Designing a minibinder for a Gemmataceae DUF5678 domain-containing protein

How can a small helical protein cover a surface that mixes oily side chains with charges and backbone polar groups? Burying the first is usually rewarding, while burying the others is costly unless they find partners. This is the problem that a DUF5678 domain-containing protein from Gemmataceae poses for a 94-residue minibinder.

Target: MSAPDPSGPATATAAPPDPTPADADALFASAFWFDTHATAELIEPYRGMHVAILGEQIIDADSDKESLFRRLDAQDALPPYRVLIRYVPTEEEAWSGLW

Starting binder: SEEEFEREVERLKREVREGRLTKDEAFERLLELAERYADESPEAAVMLLLDARSLKFGDPPSEDAIEQAKAIASLIPKEILAKKIKRYVKALRQ

Every structure and outcome here comes from computer prediction rather than laboratory measurement. Mutations are always in the binder, and each trial is compared with the parent, the best design so far.

1. Problem: Loop residue Asp59 rests against target Pro89. What does Asp59Ser do? Solution: It ranks higher and becomes the parent. Serine keeps the proline contact, and binder Arg17 now reaches target Leu98. A small neutral group may be easier than a carboxylate to place beside a nonpolar ring.

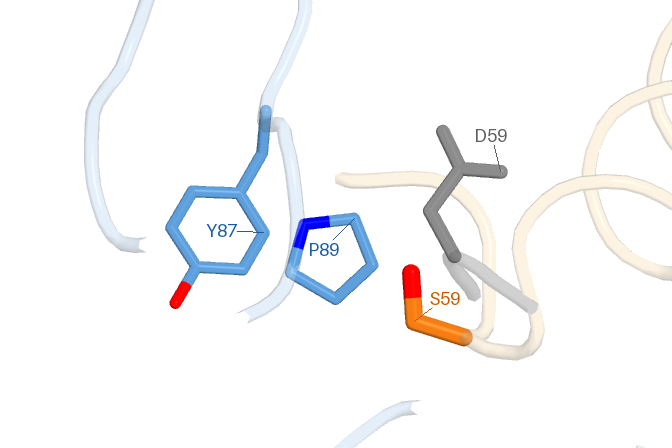
Asp59Ser, with the old side chain gray, the new one orange, and target Tyr87 and Pro89 blue. Only one of the repeated predictions is pictured each time, with dashes for its possible hydrogen bonds; the description keeps to bonds found in a majority of the models.

2. Problem: Phe57 in helix 3 touches target Phe34, Ala38, Ile43 and Pro89, while Lys84 in helix 5 forms a salt bridge with target Asp25 and lies against Phe28. How do Phe57Tyr and Lys84Ile fare together? Solution: They rank far lower, and no reliable binding arrangement emerges. Burying a hydroxyl or removing the salt bridge could be responsible.

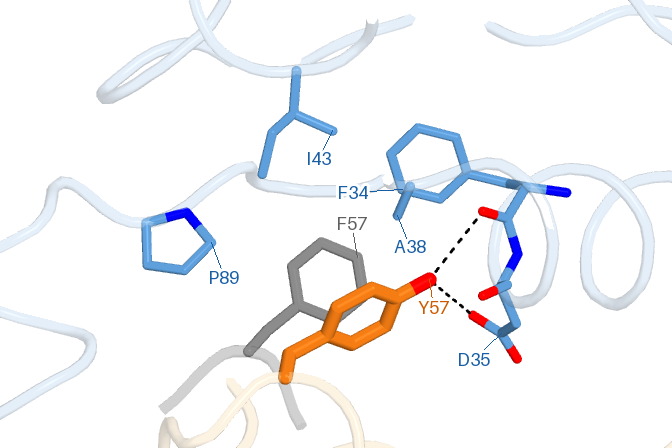
Phe57Tyr beside target Phe34, Ala38, Ile43 and Pro89.

3. Problem: Lys23 in helix 2 grazes target Ala94. Does Lys23Arg matter? Solution: The ranking hardly moves, so the parent stays. Arginine meets target Trp95, binder Arg17 shifts from target Leu98 to Trp99, and binder Val16 leaves that tryptophan. Gains and losses may cancel.

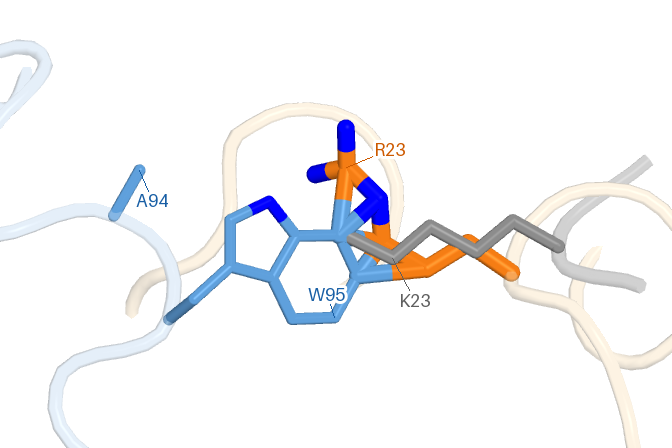
Lys23Arg near target Ala94 and Trp95.

4. Problem: Phe57 covers its nonpolar patch, and Ala65 in helix 4 only brushes target Ile85 and Arg86. What follows from Phe57Leu with Ala65Ser? Solution: The pair is computed to be unfavorable. Leucine retains only target Pro89, while serine hydrogen-bonds to the backbone of target Ile85. Leucine's branched shape or the cost of stripping water from serine might hurt, but the effects cannot be separated.

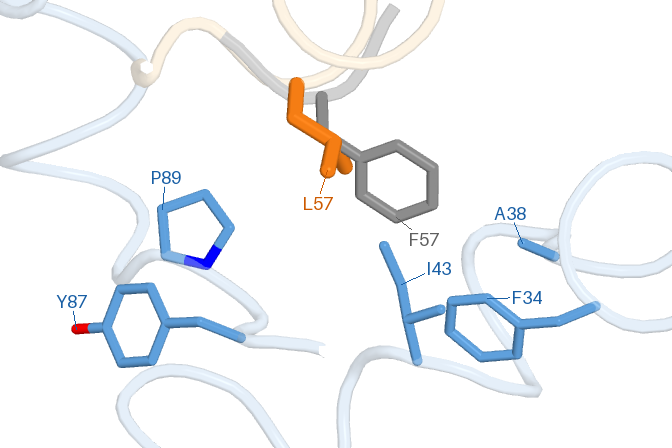
Phe57Leu with target Phe34, Ala38, Ile43 and Pro89.

5. Problem: Ser59 touches target Pro89, and Asp64 in helix 4 pairs with target Lys65 while contacting Phe69 and Ile85. Where do Ser59Glu and Asp64Phe leave the design? Solution: It ranks lower. Glutamate moves to target Tyr87, and phenylalanine keeps the nonpolar contacts without the salt bridge. Binder Arg17 and Phe57 lose target Leu98 and Ile43, respectively. Either charge change could contribute.

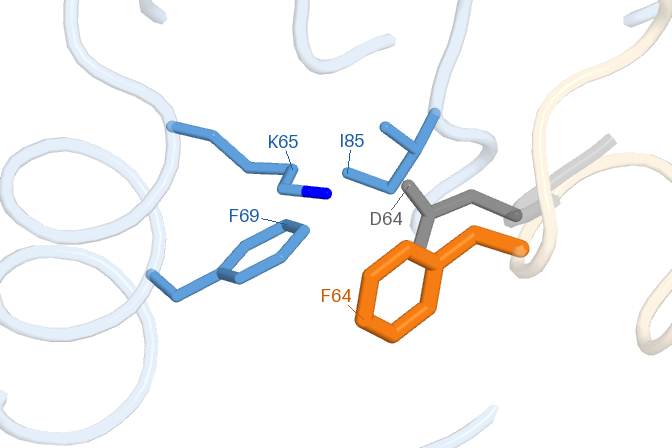
Asp64Phe among target Lys65, Phe69 and Ile85.

6. Problem: Leu75 in helix 4 nestles against target Pro19, Thr20 and Ala24. What is the effect of Leu75Asp? Solution: It is computed to be strongly unfavorable, leaving the binder's placement uncertain. This largely nonpolar patch probably offers little compensation for burying a charge.

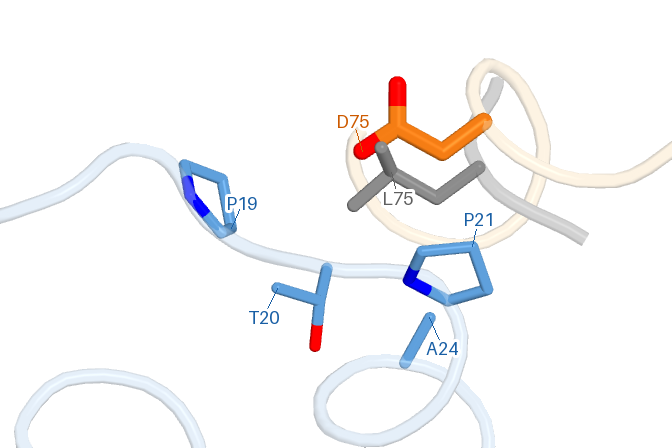
Leu75Asp overlaid on the parent's pose, with target Pro19, Thr20, Pro21 and Ala24.

7. Problem: Ile72 in helix 4 contacts target Leu27 and Phe28, a ring that binder Ile85 in helix 5 just skims. How do Ile72Phe and Ile85Leu compare with the parent? Solution: They rank far lower, with no dependable model of the complex. The added ring may crowd the interface, although leucine could also disturb the binder's own packing.

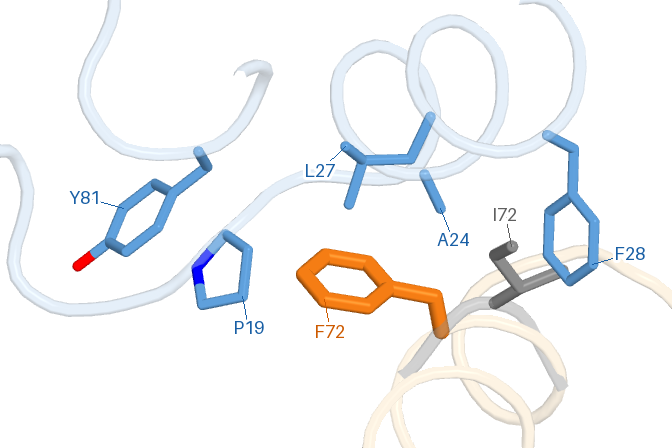
Ile72Phe near target Ala24, Leu27, Phe28 and Tyr81.

8. Problem: In helix 5, Leu81 leans on target Phe28 and Leu92 on target Thr36. What happens with Leu81Arg and Leu92Ile? Solution: The ranking falls sharply, and the new contacts cannot be assigned. Putting a charge at a hydrophobic contact is a plausible cause, but isoleucine's branching near the backbone may also matter.

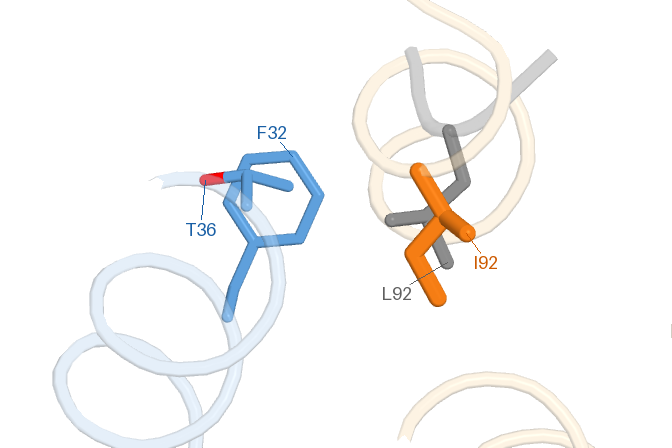
Leu92Ile superimposed on the parent's pose, with target Phe32 and Thr36.

9. Problem: Leu75 spans target Pro19, Thr20 and Ala24. How does Leu75Val fare? Solution: It ranks far lower. Valine keeps target Thr20 and Ala24 but trades Pro19 for Pro21, and binder Arg17 loses target Leu98. Being nonpolar is apparently insufficient here; leucine's reach or its greater preference for helices may count.

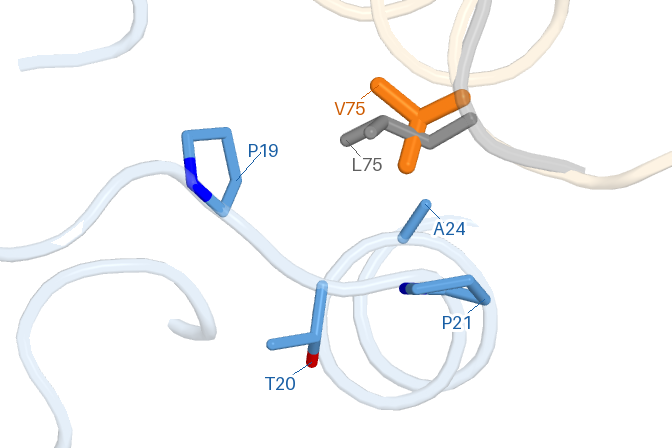
Leu75Val beside target Pro19, Thr20, Pro21 and Ala24.

10. Problem: Gln68 in helix 4 touches target Leu27 and Leu84 and hydrogen-bonds to the target backbone at Val83 and Ile85. What does Gln68Leu do? Solution: The mutation is computed to be highly unfavorable, and no trustworthy pose results. Leucine has no side-chain amide to donate and accept hydrogen bonds, so it would probably leave those backbone groups unsatisfied.

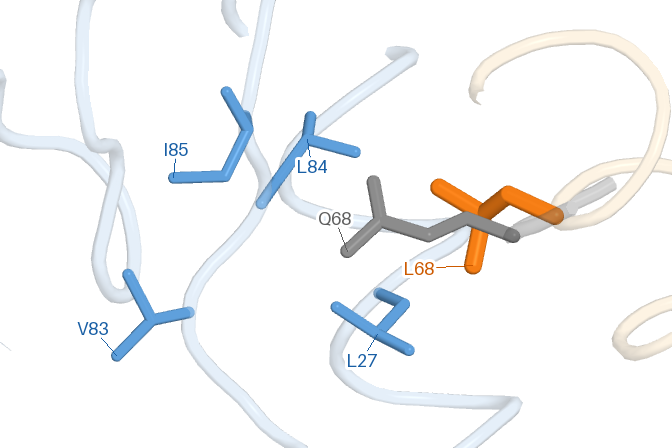
Gln68Leu with target Leu27, Val83, Leu84 and Ile85.

11. Problem: Lys84 engages target Asp25 and Phe28, whereas Val89, also in helix 5, has no consistent target partner. What comes of Lys84Val with Val89Ile? Solution: The design ranks far lower, its binding geometry unresolved. Both this trial and trial 2 remove the lysine, suggesting that its salt bridge matters, though neither isolates it.

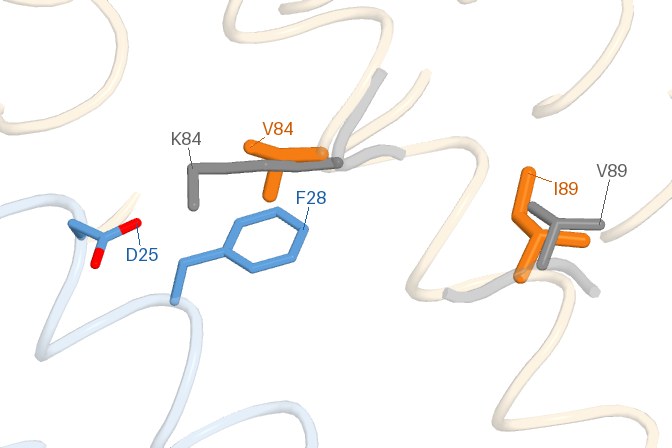
Lys84Val and Val89Ile placed on the parent's pose, with target Asp25 and Phe28.

12. Problem: Asp64 pairs with target Lys65 beside Phe69 and Ile85. Does Asp64Glu change the ranking? Solution: It is computed to be roughly neutral and is not kept. Glutamate preserves the salt bridge and both nonpolar contacts, and also rests against the lysine. Either length of acid seems acceptable.

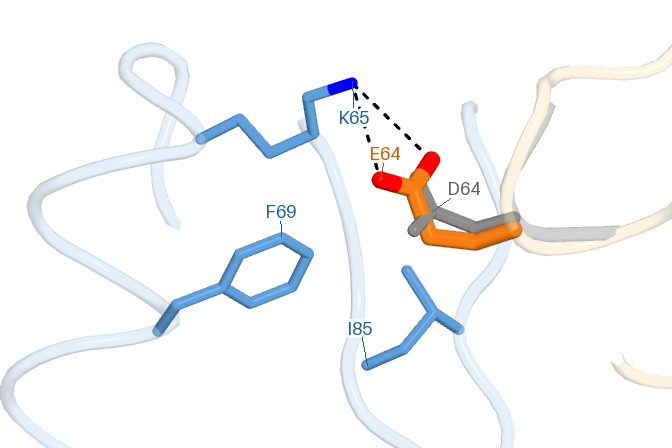
Asp64Glu among target Lys65, Phe69 and Ile85.

13. Problem: Val16 in helix 1 touches target Trp99. Arg53 in helix 3 forms a salt bridge with target Asp35, lies against like-charged target Arg86, and hydrogen-bonds to the backbone of target Tyr87. What do Val16Leu and Arg53Tyr do together? Solution: They rank about level with the parent, which remains. Leucine makes no lasting target contact, and tyrosine simply rests on target Asp35. Relief from charge repulsion might offset the lost interactions.

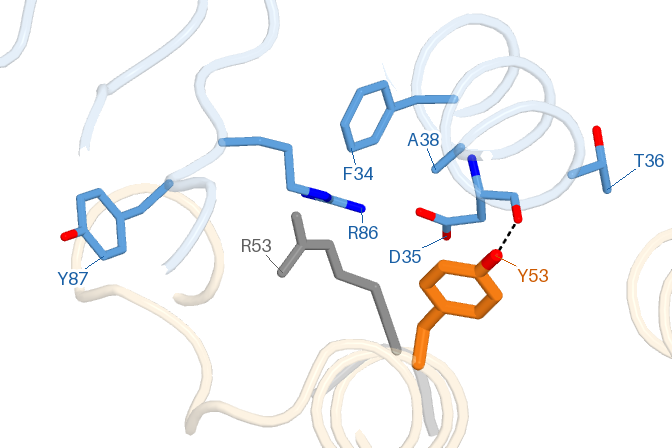
Arg53Tyr near target Phe34, Asp35, Arg86 and Tyr87.

14. Problem: Leu75 faces target Pro19, Thr20 and Ala24 from the end of helix 4. What about Leu75Pro? Solution: The computed effect is strongly unfavorable, with no convincing placement on the target. Proline lacks both leucine's reach and a backbone amide hydrogen, so it may underfill the patch and distort the helix.

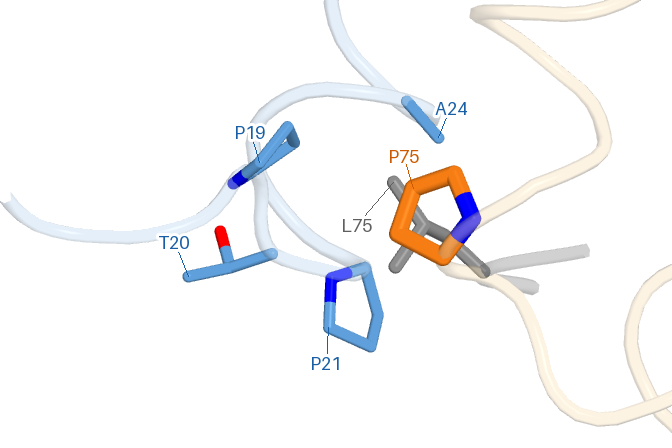
Leu75Pro beside target Pro19, Thr20, Pro21 and Ala24.

15. Problem: Asp64 still contacts target Lys65, Phe69 and Ile85. How does Asp64Phe fare alone? Solution: It ranks lower. The ring touches target Phe69 and Ile85, but the salt bridge disappears. Binder Lys23 gains a hydrogen bond to the backbone of target Ala94, while binder Arg17 loses target Leu98. Since glutamate is tolerated, the missing negative charge is the likely cause.

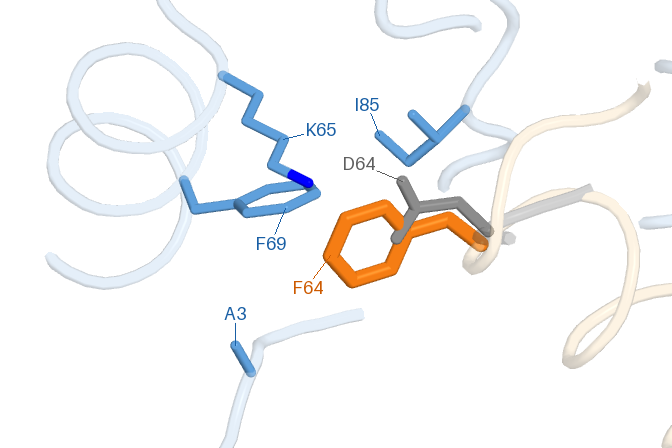
Asp64Phe with target Ala3, Lys65, Phe69 and Ile85.

16. Problem: In helix 3, Leu55 touches target Trp99, and Phe57 covers target Phe34, Ala38, Ile43 and Pro89. What results from Leu55Ala with Phe57Met? Solution: The pair is computed to be favorable and is kept. Alanine still touches target Trp99, now joined by binder Ser54 and Pro60, and binder Lys23 hydrogen-bonds to the backbone of target Ala94. Methionine retains only target Pro89, as leucine does in trial 4, so its contacts do not explain the gain. The smaller alanine may let the tryptophan settle in, but neither mutation is tested alone.

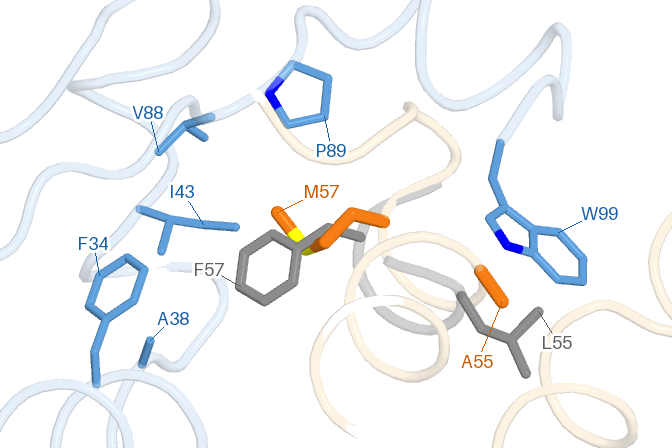
Phe57Met and Leu55Ala with target Phe34, Ala38, Ile43, Pro89 and Trp99.

The best design carries Leu55Ala, Phe57Met and Asp59Ser. It ranks far higher than the start, and its interface is confidently predicted.

Final binder: SEEEFEREVERLKREVREGRLTKDEAFERLLELAERYADESPEAAVMLLLDARSAKMGSPPSEDAIEQAKAIASLIPKEILAKKIKRYVKALRQ

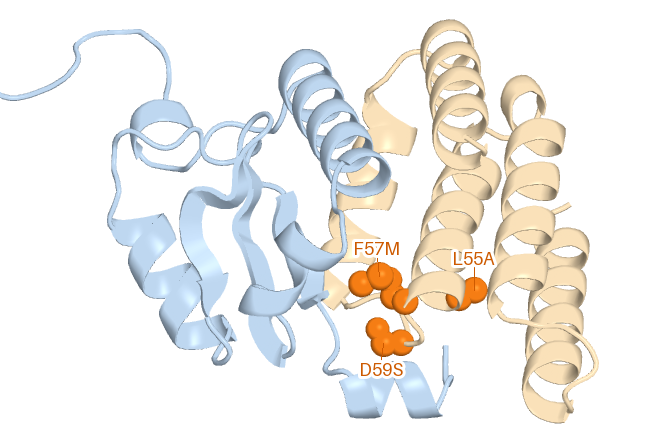
The final complex, with the target pale blue, the binder pale orange and side chains that differ from the start as orange spheres.

Against this target, the predictions favor well-fitted hydrophobic side chains alongside specific polar partners. Single mutations give the clearest evidence, all in helix 4: leucine at 75 against target Pro19, Thr20 and Ala24, glutamine at 68 for the target backbone at Val83 and Ile85, and an acid at 64 for target Lys65. Paired mutations suggest, less firmly, keeping binder Ile72 and Leu81 on target Phe28 and binder Lys84 opposite target Asp25. Binder Tyr88 contacts target Phe28, Phe32 and Asp35 but is untested.

Near target Pro89 and Trp99, the predictions favor small or flexible neutral side chains: serine at binder position 59, and alanine at 55 together with methionine at 57. They disfavor an acid, valine or proline at 75, and hydrophobic replacements that remove the hydrogen bonds at 68 or the salt bridge at 64.